Student: The target is a response regulator receiver protein from Oleidesulfovibrio, possibly just one domain of it: MTANDSPHVLLVDDEPAFGDVLARRLRRRNIRVTHALDGDTALRMLLNNEFSAVLLDLKMSGISGLEILNVLSRMVPDVPVIMISGHADQETVAHCLANGACQYLPKPCDADEIVSIITRMQKN

The starting design is a minibinder of 74 residues: NEEKELVKAFIKVGLKLFEEVEENGSKRAFKMLVSLLELDEEEAEELIELFESGDIDEVAKIIKEKMKEMEEEQ

Here is the predicted structure of the unmutated complex.
């Protein structure tokens, strides 16, 4: 894992076990991962780091993933946001995409698909 | 009341970004704040010029007024 040229992903998810597993799978694919357990922590990380993408859980305790999505689409419009969720209906998925999410992925997330999305955004 | 909750989130984030600008002069936080406020090009250019000249008090005044406008539009 090289630190300087590898994509750096911010994972925003309040489930430590899910986040640890996903982060480990992404790191094996040469992706740097920072895991934030809540929205306030995620904002601090965004202030101090540049990320290639944000993986954002739709359902979290406290500040909702949808509220964070709307803030990110304006605050860092050039950073792709991938929504993740275990339970989302078609209306919710459509709402996320309409509000700036570049993709929606169901849990458990496929790390290869995440890498593909990130790689596509960087080369274009 | 989806729109009201969205504005509350923008204000909360805007205040955190504003604190970073005031305390540390963060260019990154300032750019994020300008993007968040939906300023037109002229407003953004004026604010950027004030920030680059170090007139943080005037930047703060303009940002606070803009955020109050966003709240009142609810």
């Amino acid at each position: 894992m090289t630190a300087n040229d590898s994509p750096h992903v911010l994972l925003v998810d309040d489930e430590p076990a899910f986040g640890d597993v996903l982060a480990r799978r992404l790191r094996r694919r040469n992706i740097r991962v920072t895991h934030a357990l809540d929205g306030d922590t995620a904002l601090r990380m965004l202030l101090n780091n540049e990320f290639s993408a944000v993986l954002l859980d739709l359902k979290m305790s406290g500040i909702s993933g949808l509220e964070i999505l709307n803030v990110l689409s304006r605050m860092v419009p050039d950073v792709p946001v991938i929504m993740i969720s275990g339970h989302a209906d078609q209306e919710t998925v459509a709402h996320c995409l309409a509000n700036g999410a570049c993709q929606y992925l169901p849990k458990p997330c496929d790390a290869d698909e995440i890498v593909s999305i990130i790689t596509r955004m960087q080369k274009n | 009341n989806e729109e009201k909750e969205l504005v509350k989130a923008f204000i909360k984030v805007g205040l955190k970004l504003f604190e970073e600008v005031e305390e540390n002069g963060s260019k990154r936080a300032f750019k994020m704040l300008v993007s968040l406020l939906e300023l037109d090009e002229e407003e953004a250019e004026e604010l950027i010029e004030l920030f680059e000249s170090g007139d943080i008090d005037e930047v703060a005044k303009i940002i606070k007024e803009k955020m109050k406008e966003m709240e009142e539009e609810q």

What is the site like?

Tutor: It is mostly helical. Target residues L43, L46, L47, V71, M75 and V76 offer hydrophobic surface, alongside acidic D40, E50 and E67, basic R74, and polar residues such as N49, N70 and H95. All structures and outcomes here are computed predictions, so experiments might show something different. The starting design, our first baseline, has no reliable placement on the target.

Student: Is R28E/E38D predicted to make it a weaker binder?

Tutor: Yes, weaker in the prediction. Binder position 28, in helix 2, turns from positive to negative, while loop position 38 keeps its charge on a shorter side chain. Neither design docks convincingly, so contacts cannot explain the loss.

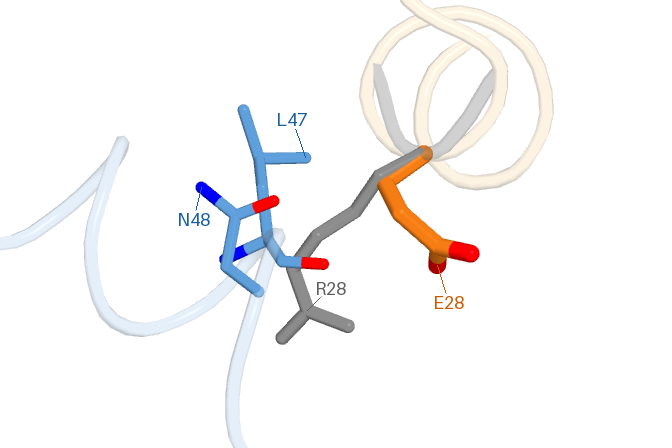
R28E near target L47 and N48, with the old binder laid onto the new pose, the old side chain gray, the new one orange and target residues blue. Throughout, dashed lines are the polar contacts of just the one model drawn; the text follows the consensus of the predictions, so the two can differ.

Student: How would binding shift with R28E/E38K?

Tutor: It is expected to weaken. The two binder positions exchange charges, leaving the net charge intact, and the pose stays uncertain. Where the charges sit may matter, but neither change is tested alone.

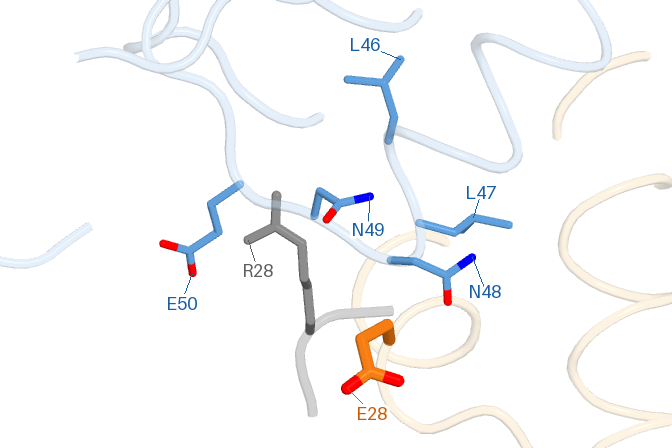
R28E beside target L46, L47, N48, N49 and E50.

Student: Imagine a candidate differing from the baseline only by F10W. How would its affinity compare?

Tutor: Its predicted affinity is lower. Tryptophan puts a larger aromatic group on binder helix 1. The bulk may be hard to accommodate, though there are no dependable contacts to confirm that.

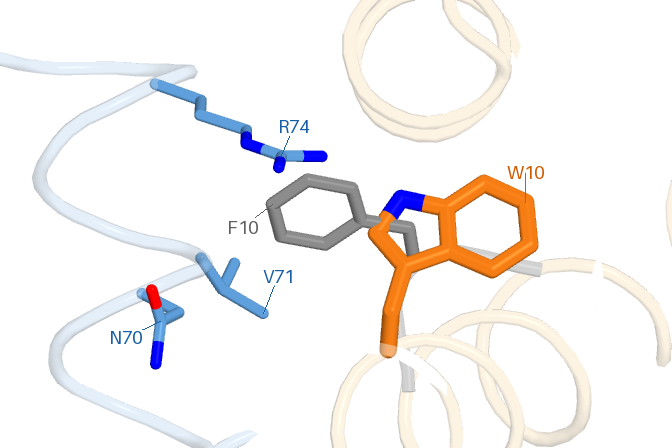
F10W with target N70, V71 and R74.

Student: Does L17W make a better binder?

Tutor: No, the prediction is a worse one. A branched aliphatic side chain on helix 1 becomes a broad, rigid ring system. With neither version reliably placed, the cause could lie in the interface or in the binder's own fold.

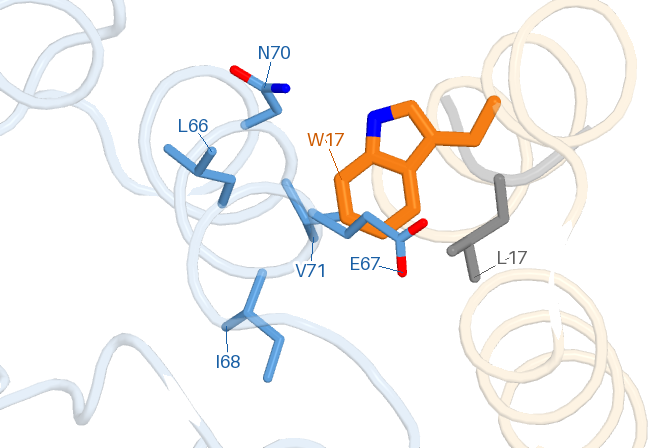
L17W near target L66, E67, N70 and V71, with the old binder overlaid on the new pose.

Student: Would M32A/S35A weaken binding?

Tutor: Yes, modelled binding is weaker. Binder helix 2 gives up a flexible hydrophobic side chain and a hydroxyl group. Alanine generally suits helices but offers little reach toward a partner. The docking remains unresolved, so I cannot point to a lost contact.

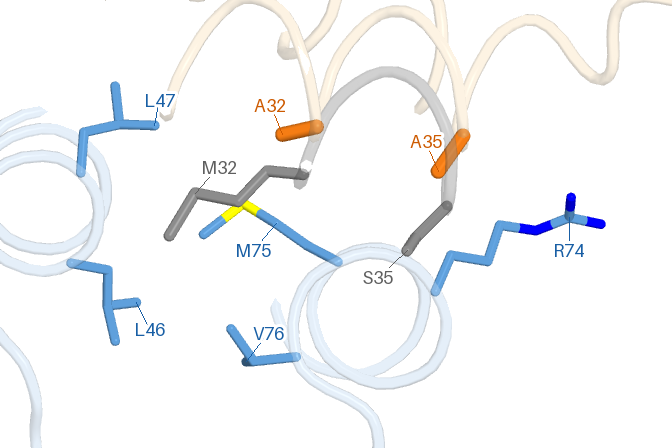
M32A/S35A with target L46, L47, R74, M75 and V76.

Student: What happens to binding if the binder takes on E38Y?

Tutor: It is predicted to weaken, so the starting design remains the baseline. The loop trades a negative charge for a neutral aromatic ring. This single change suggests that glutamate is useful there, although no trustworthy pose shows why.

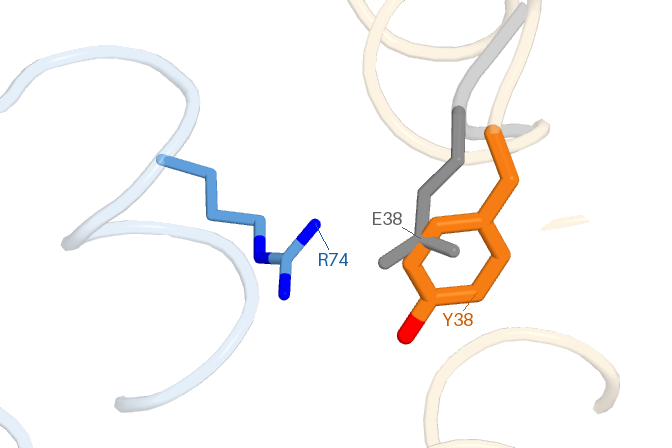
E38Y near target R74, with the old binder superimposed on the new pose.

Student: Suppose the only difference is E5R. How does affinity compare?

Tutor: Predicted affinity is far higher, and this candidate becomes the baseline. The binder now has a well-defined pose, in which R5 on helix 1 forms a salt bridge with target E67. The original glutamate would presumably repel that acid, so reversing the charge may turn an obstacle into an anchor.

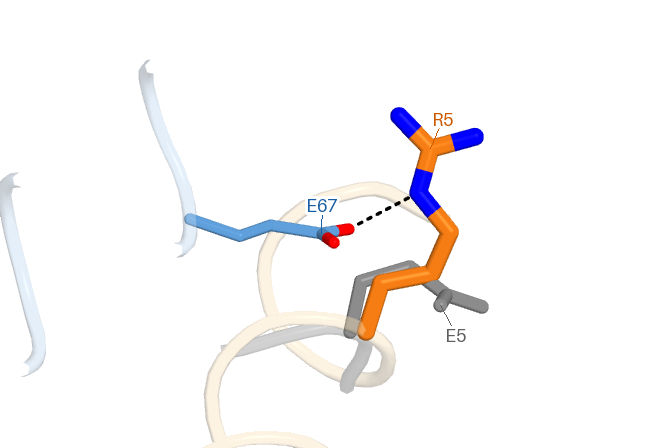
E5R with target E67.

Student: Does F10I/S35N improve on that baseline?

Tutor: Yes, by a large predicted margin, and both changes carry forward. On helix 1, binder F10 lies against target N70, V71 and R74, whereas the smaller I10 rests only on R74. On helix 2, binder S35 hydrogen bonds to the target backbone at R74, while N35 bonds to it at M75. Both versions also pack against M75. Elsewhere, binder R28 loses its packing against target E50.

Less bulk and a longer polar side chain may let the helices sit more comfortably, but the two contributions cannot be separated.

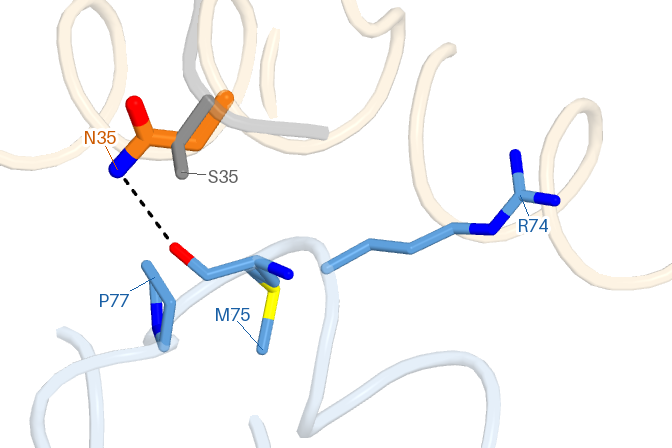
S35N with target R74, M75 and P77.

Student: Is the binder any weaker with K31R?

Tutor: Not weaker, just about equivalent in the prediction, so the baseline keeps K31. Both side chains are positive, and neither makes lasting contact with the target from this spot on helix 2, which fits the lack of effect.

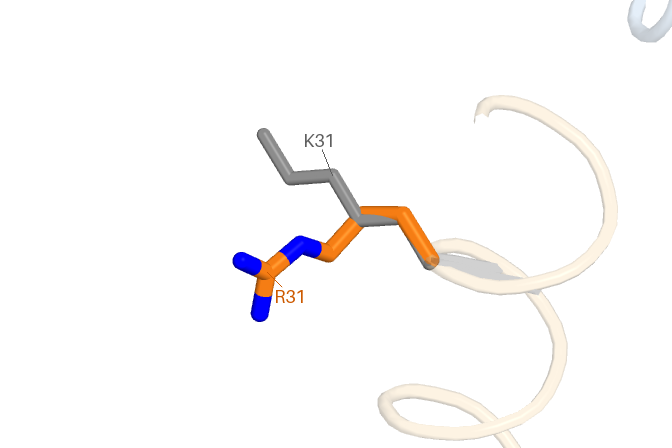
K31R, with no target residue close enough to be drawn.

Student: How would A9T shift binding?

Tutor: It is expected to stay about the same, and A9 remains. That alanine on binder helix 1 only grazes target V71, while threonine packs against target I63. There seems to be room for a slightly larger side chain, but the new contact brings no evident benefit.

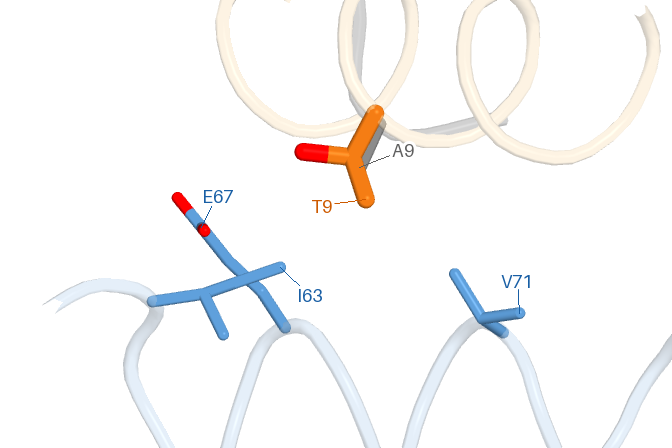
A9T among target I63, E67 and V71.

Student: Picture the baseline with just E3K/M32Y. Where would its affinity stand?

Tutor: Computed affinity is comparable, so neither change is kept. Binder position 3, on helix 1, makes no persistent target contact with either charge. Binder M32 nestles against target L46, L47, M75 and V76. Tyrosine keeps those partners and adds a hydrogen bond to the L46 backbone, while binder R28 gains packing against target N49. Covering the hydrophobic patch may be what matters, and both residues do that.

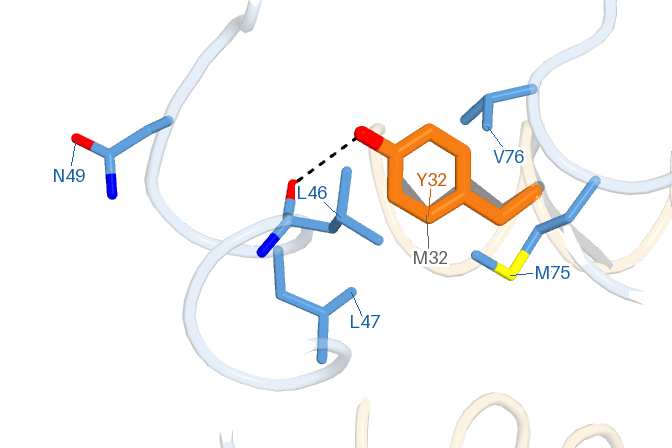
M32Y with target L46, L47, N49, M75 and V76.

Student: Does L36I give a better binder?

Tutor: No, it is predicted to be worse, and leucine stays. From helix 2, binder L36 packs against target M75, whereas isoleucine only brushes target V71 and R74. Binder E38 also loses its packing against R74. Isoleucine has the same atoms but branches nearer the backbone, so shape appears to matter here as well as hydrophobicity.

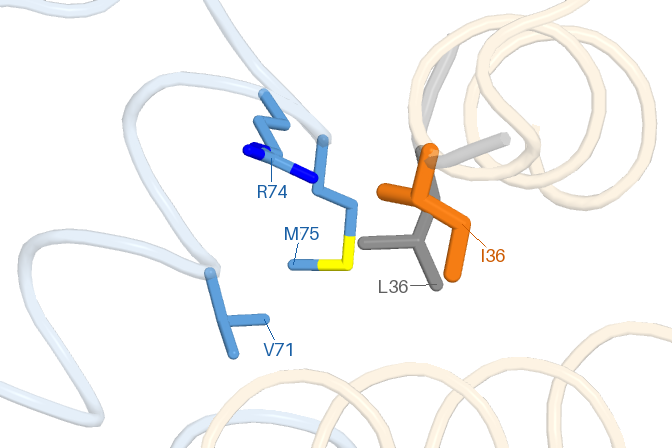
L36I beside target V71, R74 and M75.

Student: I wonder whether L6N/L47A makes the binder weaker.

Tutor: Not weaker; predicted binding is stronger, in fact, and this is the new baseline. Binder position 6, on helix 1, lies against target N70 as either leucine or asparagine. The binder's own residue 47, on helix 3, has no stable target contact before or after.

The gains appear elsewhere. Binder R5 adds packing against target E67, and binder L36 adds packing against target V71 and a backbone hydrogen bond to R74. Asparagine may suit its polar neighbour better, or alanine may let the helices settle differently, but neither change can take the credit alone.

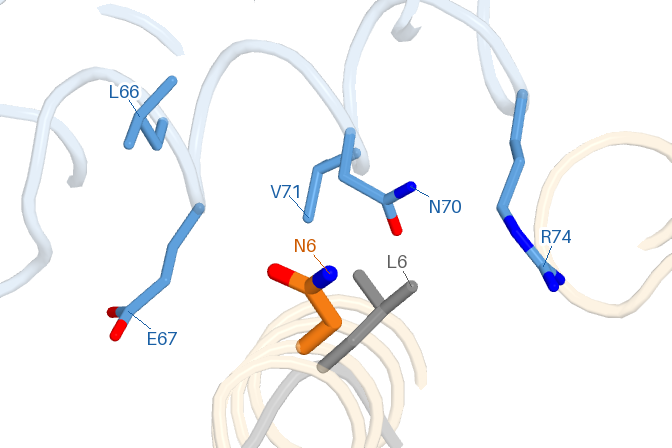
L6N with target L66, E67, N70, V71 and R74.

Student: How would binding respond to A9G/A29N?

Tutor: It is predicted to weaken sharply, so the baseline stands. Binder A9 lightly touches target E67 and V71, and glycine keeps only the touch on V71. On helix 2, binder A29 skims target L47, while N29 packs against it and hydrogen bonds to its backbone. Binder N6 also gains a hydrogen bond to target N70.

However, binder R5 loses both its salt bridge and its packing with target E67, and binder K16 comes away from target L43. Glycine may loosen helix 1, or the larger N29 may tilt the binder. The added hydrogen bonds apparently do not compensate.

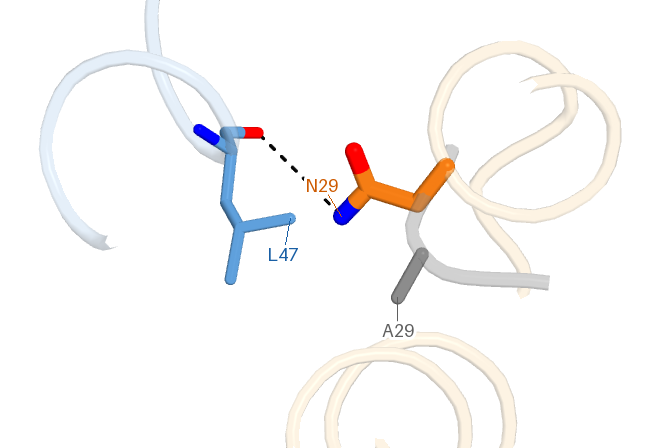
A29N with target L47.

Student: Imagine the baseline with A9G/L17R instead. How does its affinity compare?

Tutor: Predicted affinity is far lower, and the candidate is dropped. In the baseline, binder L17 packs against target L47 and M75, in addition to the light contacts of A9. The candidate has no credible pose. Burying arginine's charge against those hydrophobic residues would plausibly be costly, though glycine may share the blame.

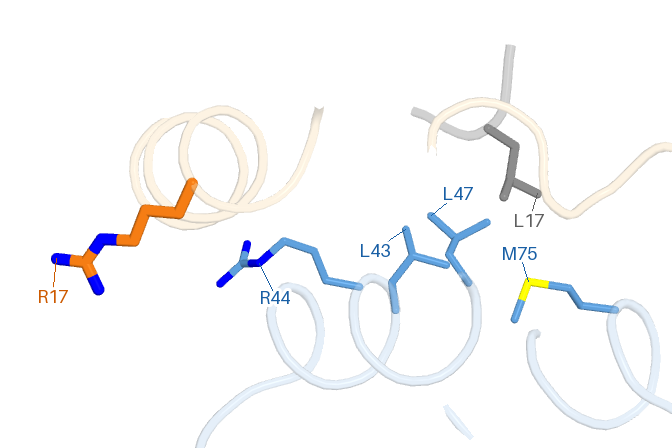
L17R near target L43, R44, L47 and M75, with the candidate laid onto the baseline's pose.

Student: Does R5I/R28L make this a better binder?

Tutor: No, a far worse one by prediction, so both arginines stay. Binder R5 packs against target E67 and pairs with its charge. Binder R28 forms a salt bridge with target E50, packs against target L47, and hydrogen bonds to the target backbone at L46, L47 and N49. Isoleucine and leucine side chains cannot supply those polar interactions, which may be why the candidate no longer docks reliably. Each change's share is unknown.

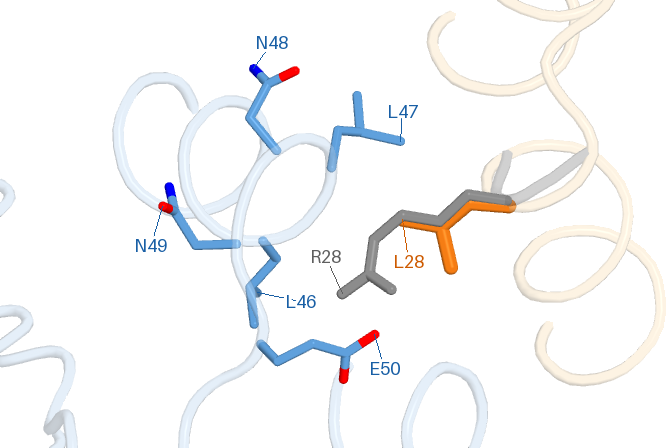
R28L near target L46, L47, N48, N49 and E50, with the candidate overlaid on the baseline's pose.

Student: Which design comes out best overall?

Tutor: The one carrying E5R/L6N/F10I/S35N/L47A. It has a confidently modelled interface and is predicted to bind far better than the start. Its sequence is: NEEKRNVKAIIKVGLKLFEEVEENGSKRAFKMLVNLLELDEEEAEEAIELFESGDIDEVAKIIKEKMKEMEEEQ

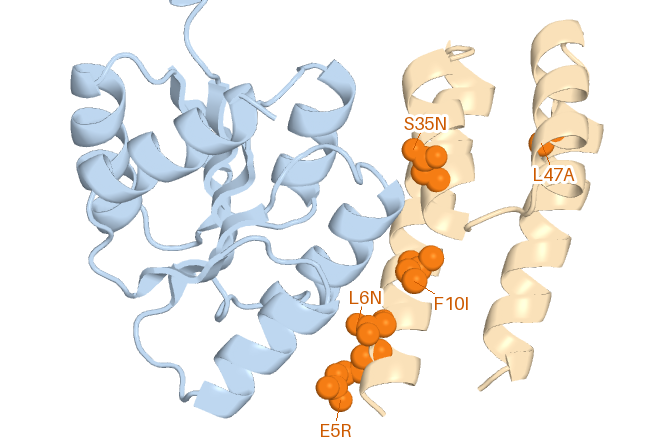
The whole final complex, with the target pale blue, the binder pale orange and side chains that differ from the start as orange spheres.

Student: So what does this target want from a binder?

Tutor: The predictions favor a hydrophobic centre bordered by matching charges. Binder V13, L17, M32 and L36 together cover target L43, L46, L47, V71, M75 and V76. Position 36 prefers leucine to isoleucine, while position 32 appears to accept methionine or tyrosine.

Among the charges, arginine at binder position 5, facing target E67, has the clearest support. The modelled interface also pairs binder K16, R28 and E38 with target D40, E50 and R74, respectively. Binder I10 against target R74, N6 beside target N70 and N35 reaching the target backbone are favored too, although each arrives with another change.

The predictions discourage removing the interface arginines, putting glycine at 9 together with asparagine at 29 or arginine at 17, and trimming both 32 and 35 to alanine. Large aromatic replacements at 10, 17 and 38 also fare worse, at least in the starting design. An extra hydrogen bond is no guarantee of better predicted binding, especially if a salt bridge is lost along the way.